Q: A cysteine sits in the target's last helix, about a turn away from a pair of leucines. The protein is a SprT-like domain-containing protein from a Candidatus Aminicenantes bacterium, and the binder is a nanobody.

Target sequence: MNQKQLERKVRYWQKKLKLDHWDISCALVGDKAIEGWGFSSVQTDYLNSHMKIKDPRFYEIPEHEKEEEFERAVIHELLHCHTAALRPRKAKGIVSDEEKCVVLLERAFYDLHKEIYE

Starting nanobody: QVQLQESGGGLVQAGGSLRLSCAASGIKFPFNLWAWYRQTPGKQRERIAIIFFGGVTMYVDSVKGRFTISRDDAKNTMYLQMNSLIPEDTAVYYCNLREFSSSGVEDFWGRGTQVTVSS

How should I read the comparisons?

A: All structures and binding outcomes here are computed, and none is measured. Each variant is compared with the parent sequence, the best design so far. Residues are numbered sequentially along each chain, without an antibody scheme, and substitutions are always in the binder.

Q: What do G55Q and M58S in CDR2 do, together with G104I in CDR3?

A: The starting nanobody has no reliable placement on the target, so the old residues have no known partners. The variant ranks lower. It is also unplaced, leaving no contacts to explain why.

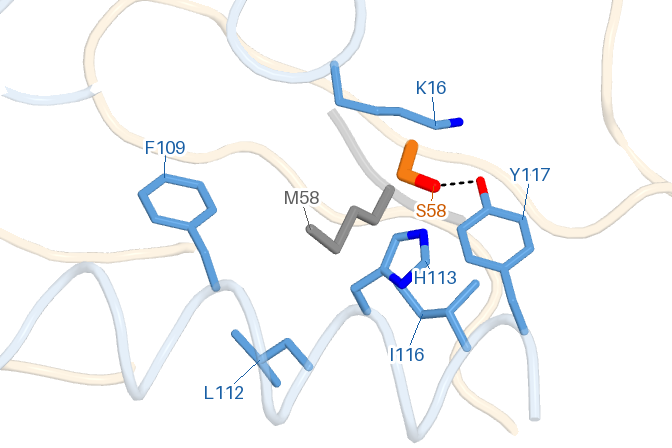
M58S near target F109, L112 and Y117, with the old side chain gray, the new one orange and target residues blue, as in all close-ups. The close-ups each come from a single predicted structure, whose polar contacts are dashed; the text counts only contacts that most of the models share.

Q: How about F31L in CDR1, F52Y in CDR2 and G104S?

A: Again, the old contacts are unknown. The predicted effect is negative. Trading one ring for leucine and adding hydroxyls elsewhere yields no dependable pose, so the cause stays open.

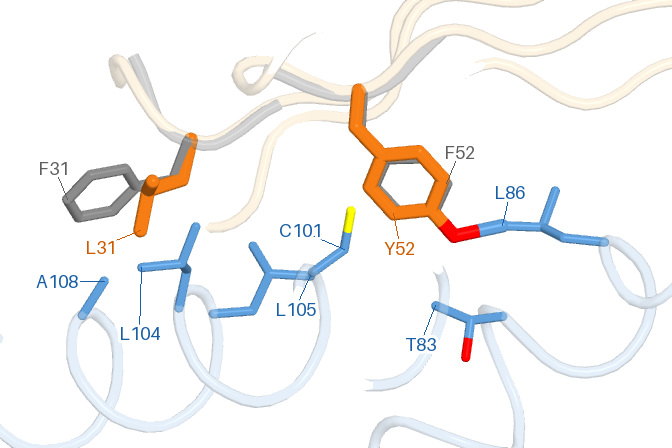
F31L and F52Y in superimposed models, with target T83, L86 and L105.

Q: And M58L with the CDR3 substitutions S102Q and G104Y?

A: None of these positions has an established partner. This variant scores below the parent sequence, and its position on the target is just as uncertain.

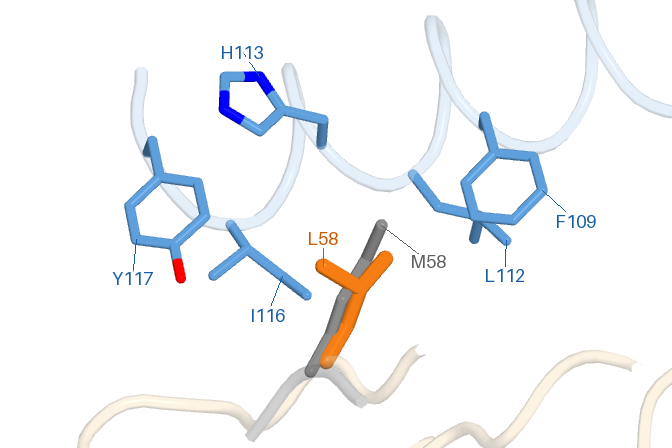
M58L with target F109, L112, H113 and I116.

Q: What happens with F53K and Y59I in CDR2, plus F100T in CDR3?

A: All three replace aromatic residues whose contacts are undetermined. The combination is predicted to impair binding. Losing so much ring surface may matter, but there is no trustworthy pose to check that against.

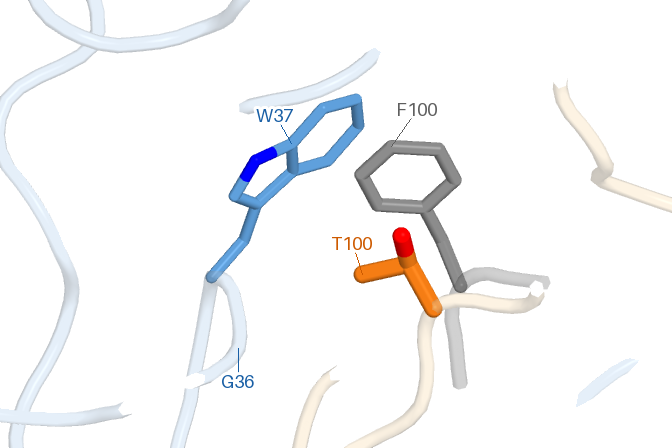
F100T in superimposed models, with target G36 and W37.

Q: What about I50V in CDR2 with F100W?

A: One hydrophobic side chain shrinks and another grows, neither with known partners. The variant ranks lower and remains unplaced, so the starting nanobody is still the parent sequence.

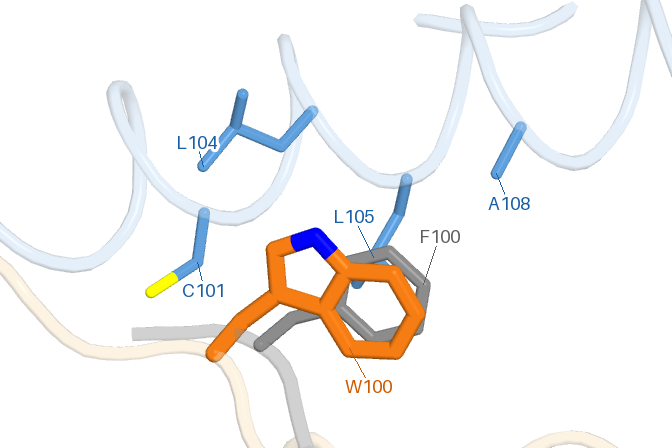
F100W with target C101, L104, L105 and A108.

Q: How do F31Y and Y59V fare?

A: Neither old ring has a defined contact. The predicted effect is positive, and both substitutions are carried forward. A credible pose now appears. Binder Y31 lies against target T83, L86, C101 and L105 and hydrogen-bonds to the T83 backbone, while the backbone of binder V59 bonds to target Y117. Tyrosine plausibly suits a hydrophobic patch that also offers a polar backbone group, though either substitution could be responsible.

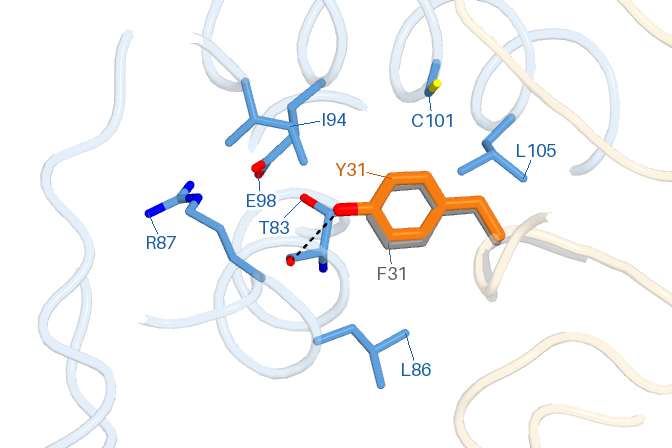
F31Y with target T83, L86, C101 and L105.

Q: What comes of Y31L and L33A in CDR1, with M58N?

A: Y31 has the contacts just described, L33 grazes target L112, and M58 spreads across target F109, L112, H113, I116 and Y117. The variant scores below the parent sequence. Its pose becomes uncertain, perhaps because leucine lacks tyrosine's hydroxyl and the short, polar asparagine cannot cover methionine's largely hydrophobic patch.

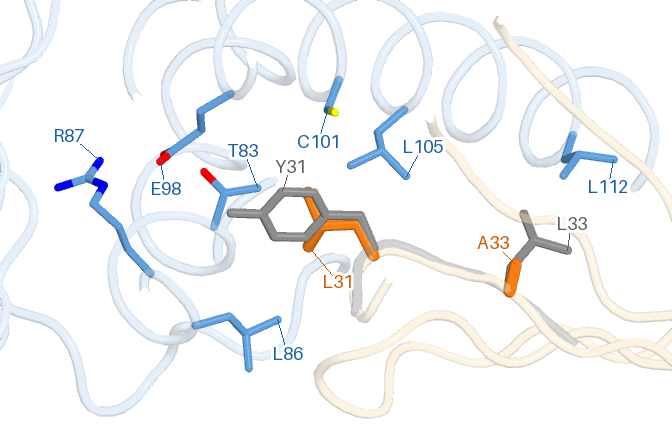
Y31L and L33A in superimposed models, with target T83, L86, C101 and L112.

Q: And F53I, V56H and T57K, all in CDR2?

A: F53 rests on target H82, T83, L86 and L105. V56 meets target L17, K18 and F109, and T57 brushes target Y117. The predicted effect is strongly negative, and no reliable pose survives. Branched isoleucine may fit poorly where the ring sat, and histidine and lysine bring polar bulk near a lysine-rich stretch of the target.

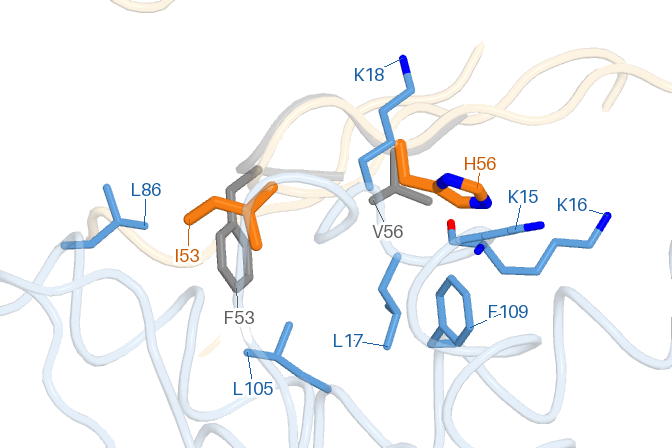
V56H and F53I in superimposed models, with target L17, K18, L86 and L105.

Q: What do F29N in CDR1, F53M and S102H do?

A: F29 has no consistent partner, F53 occupies the patch around target L86, and S102 lies against target D97 and K100. This variant ranks far higher and becomes the parent sequence. M53 keeps the ring's partners, N29 lightly touches target I94, and H102 meets D97 while its backbone hydrogen-bonds to K100. Flexible methionine may settle better between the helices, and replacing an idle phenylalanine may help, but the credit is shared.

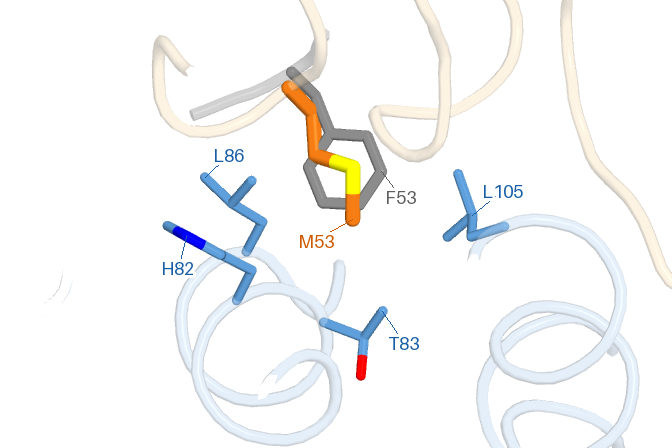
F53M with target H82, T83, L86 and L105.

Q: How about Y31K, G55K and F100L?

A: Y31 now contacts target T83, L86, I94, E98 and C101 and retains its hydrogen bond. G55 skims target K18, and F100 covers target L104, L105 and A108. By the model, the variant is much less likely to bind. It cannot be placed reliably. Likely costs include removing both rings from hydrophobic surface and putting a positive charge beside K18.

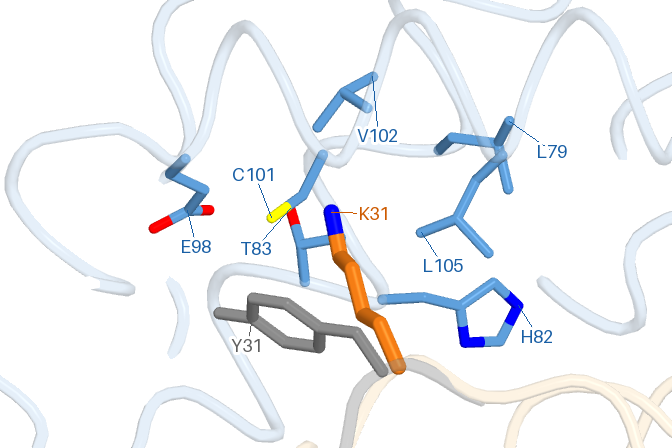
Y31K in superimposed models, with target T83, E98, C101 and L105.

Q: What about N29Q, Y31F and, in CDR3, S101T?

A: N29 grazes target I94, Y31 bonds to the target's T83 backbone, and S101 brushes target C101 and L104. The variant scores far below the parent sequence. A pose remains, with F31 still against T83, L86 and C101, but the hydrogen bond and the contacts with I94 and E98 are gone. Q29 has no stable partner, and T101 touches the target only lightly. This suggests that the tyrosine hydroxyl matters, although Y31F is not tested alone.

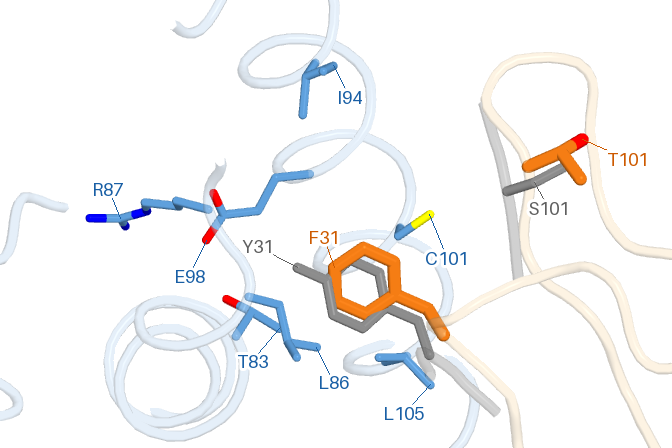
Y31F and S101T with target T83, L86, E98 and C101.

Q: And Y31N, F52P and S101F?

A: Y31 and S101 start with those same contacts, and F52 sits against target A108 and F109. The combination is predicted to impair binding severely. The placement turns unreliable. Asparagine is probably too short to stand in for tyrosine, proline may distort CDR2, and phenylalanine may crowd a spot that held a serine.

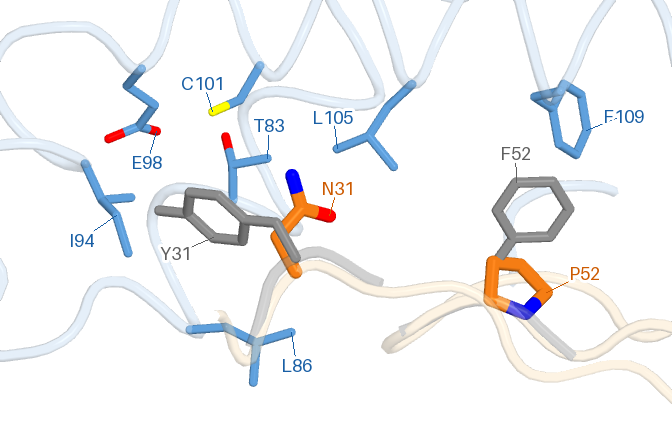
Y31N and F52P in superimposed models, with target T83, L86, C101 and F109.

Q: What happens with Y31T and V59Y?

A: Y31 occupies its patch beside target T83, and V59 has its backbone bond to target Y117. The variant ranks far lower, with no dependable pose. Threonine has a hydroxyl but presumably lacks the reach to use it here. The return of Y59 may also contribute.

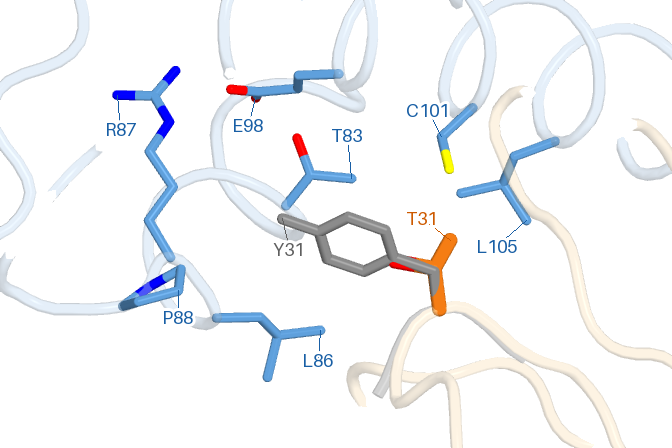
Y31T with target T83, L86, E98 and C101.

Q: How do P30V in CDR1, V59I and H102Q fare?

A: P30 leans on target L86 and P88, V59 bonds to target Y117, and H102 contacts target D97 and K100. The variant is predicted to improve binding and becomes the parent sequence. I59 and Q102 keep the same partners and backbone bonds. V30 only grazes L86, and binder V56 loses its contact with target F109, so the contacts do not explain the gain.

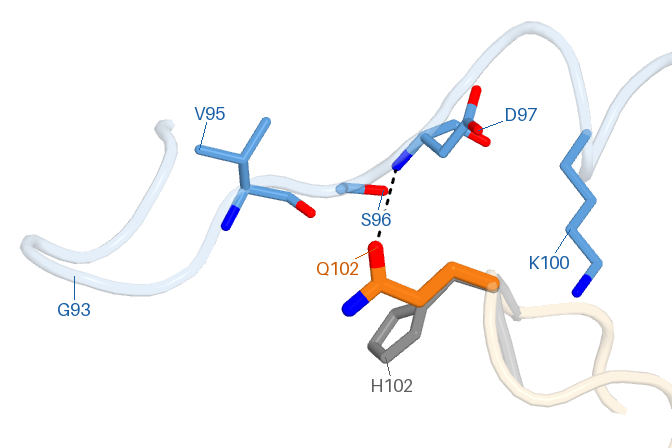
H102Q with target S96, D97 and K100.

Q: What about L33V, with G54A and T57R in CDR2?

A: All the old contacts are light: L33 with target A108 and L112, G54 with target H82 and L86, and T57 with target Y117. The predicted effect is strongly negative, and the pose is no longer credible. Glycine may allow a turn or a close approach that even a methyl group hinders, though the other substitutions could be to blame.

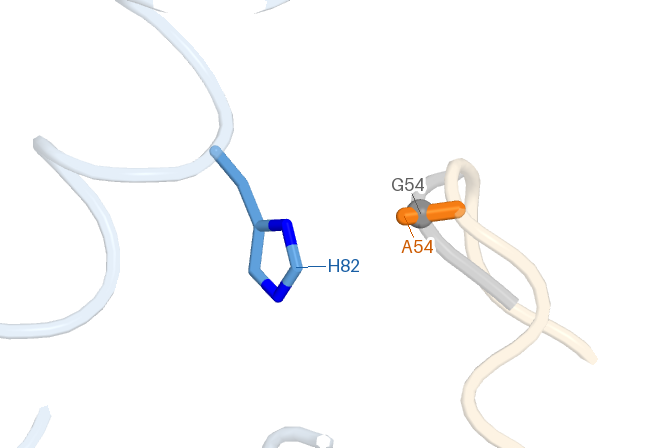
G54A with target H82.

Q: And G55W with G104K?

A: The backbone of G55 hydrogen-bonds to target K18, and G104 brushes target L104. This variant scores far below the parent sequence and cannot be placed with confidence. Large side chains may crowd the target or reshape the loops. That fits the other variants that replace either glycine, although none changes one alone.

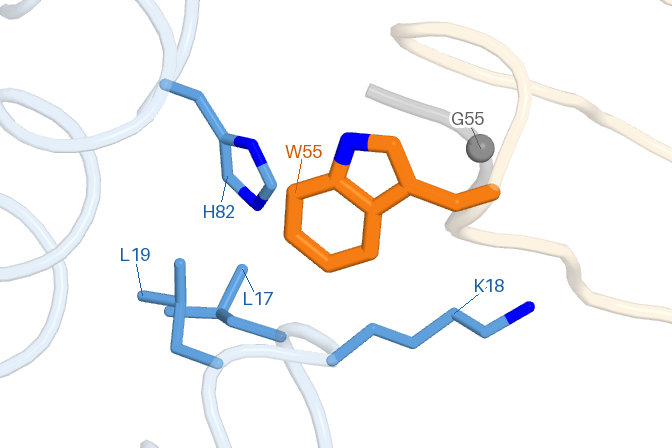
G55W in superimposed models, with target L17, K18 and H82.

Q: Which design is best overall?

A: It is the variant that adds P30V, V59I and H102Q. It ranks far above the start and has a confidently predicted interface.

Its sequence: QVQLQESGGGLVQAGGSLRLSCAASGIKNVYNLWAWYRQTPGKQRERIAIIFMGGVTMIVDSVKGRFTISRDDAKNTMYLQMNSLIPEDTAVYYCNLREFSQSGVEDFWGRGTQVTVSS

Its net substitutions are F29N, P30V, F31Y, F53M, Y59I and S102Q. The last two also appear in early variants that rank lower, so a poor combination does not rule out each of its parts.

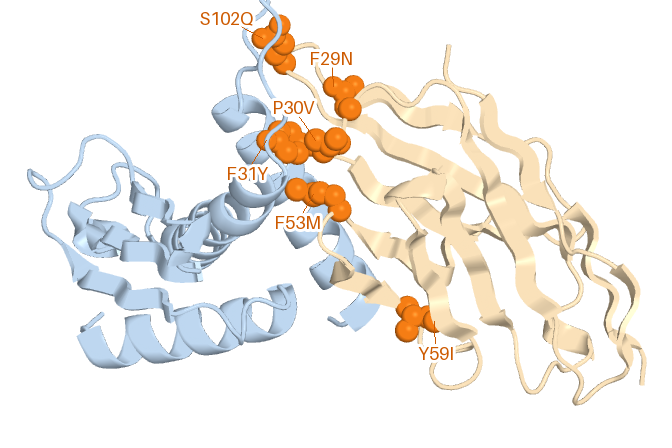
The whole final complex, with the target pale blue, the binder pale orange and side chains that differ from the start as orange spheres.

Q: What does this target want from a binder?

A: The predictions favor hydrophobic coverage of its helices, supported by hydrogen bonds involving the backbone. They favor tyrosine at binder position 31, with its ring against target L86 and C101 and a bond to the T83 backbone. Beside it, methionine suits position 53, and binder F100 covers target L104, L105 and A108.

Further along, hydrophobic binder residues I50, F52, M58 and V60 cover the patch around target F109, L112 and I116, and binder V56 meets target L17 and K18. Framework R47 forms a salt bridge with target E115. Binder G55, I59 and Q102 make backbone bonds to target K18, Y117 and K100, respectively. The favored designs have valine or isoleucine at 59, and the best have histidine or glutamine at 102.

The predictions disfavor replacing binder Y31, putting small polar residues at 58, exchanging F100, adding positive charge at 55 or 57, and enlarging the glycines at 54, 55 and 104. Each of these trends comes from substitutions made in combination, so the role of any single position remains an inference.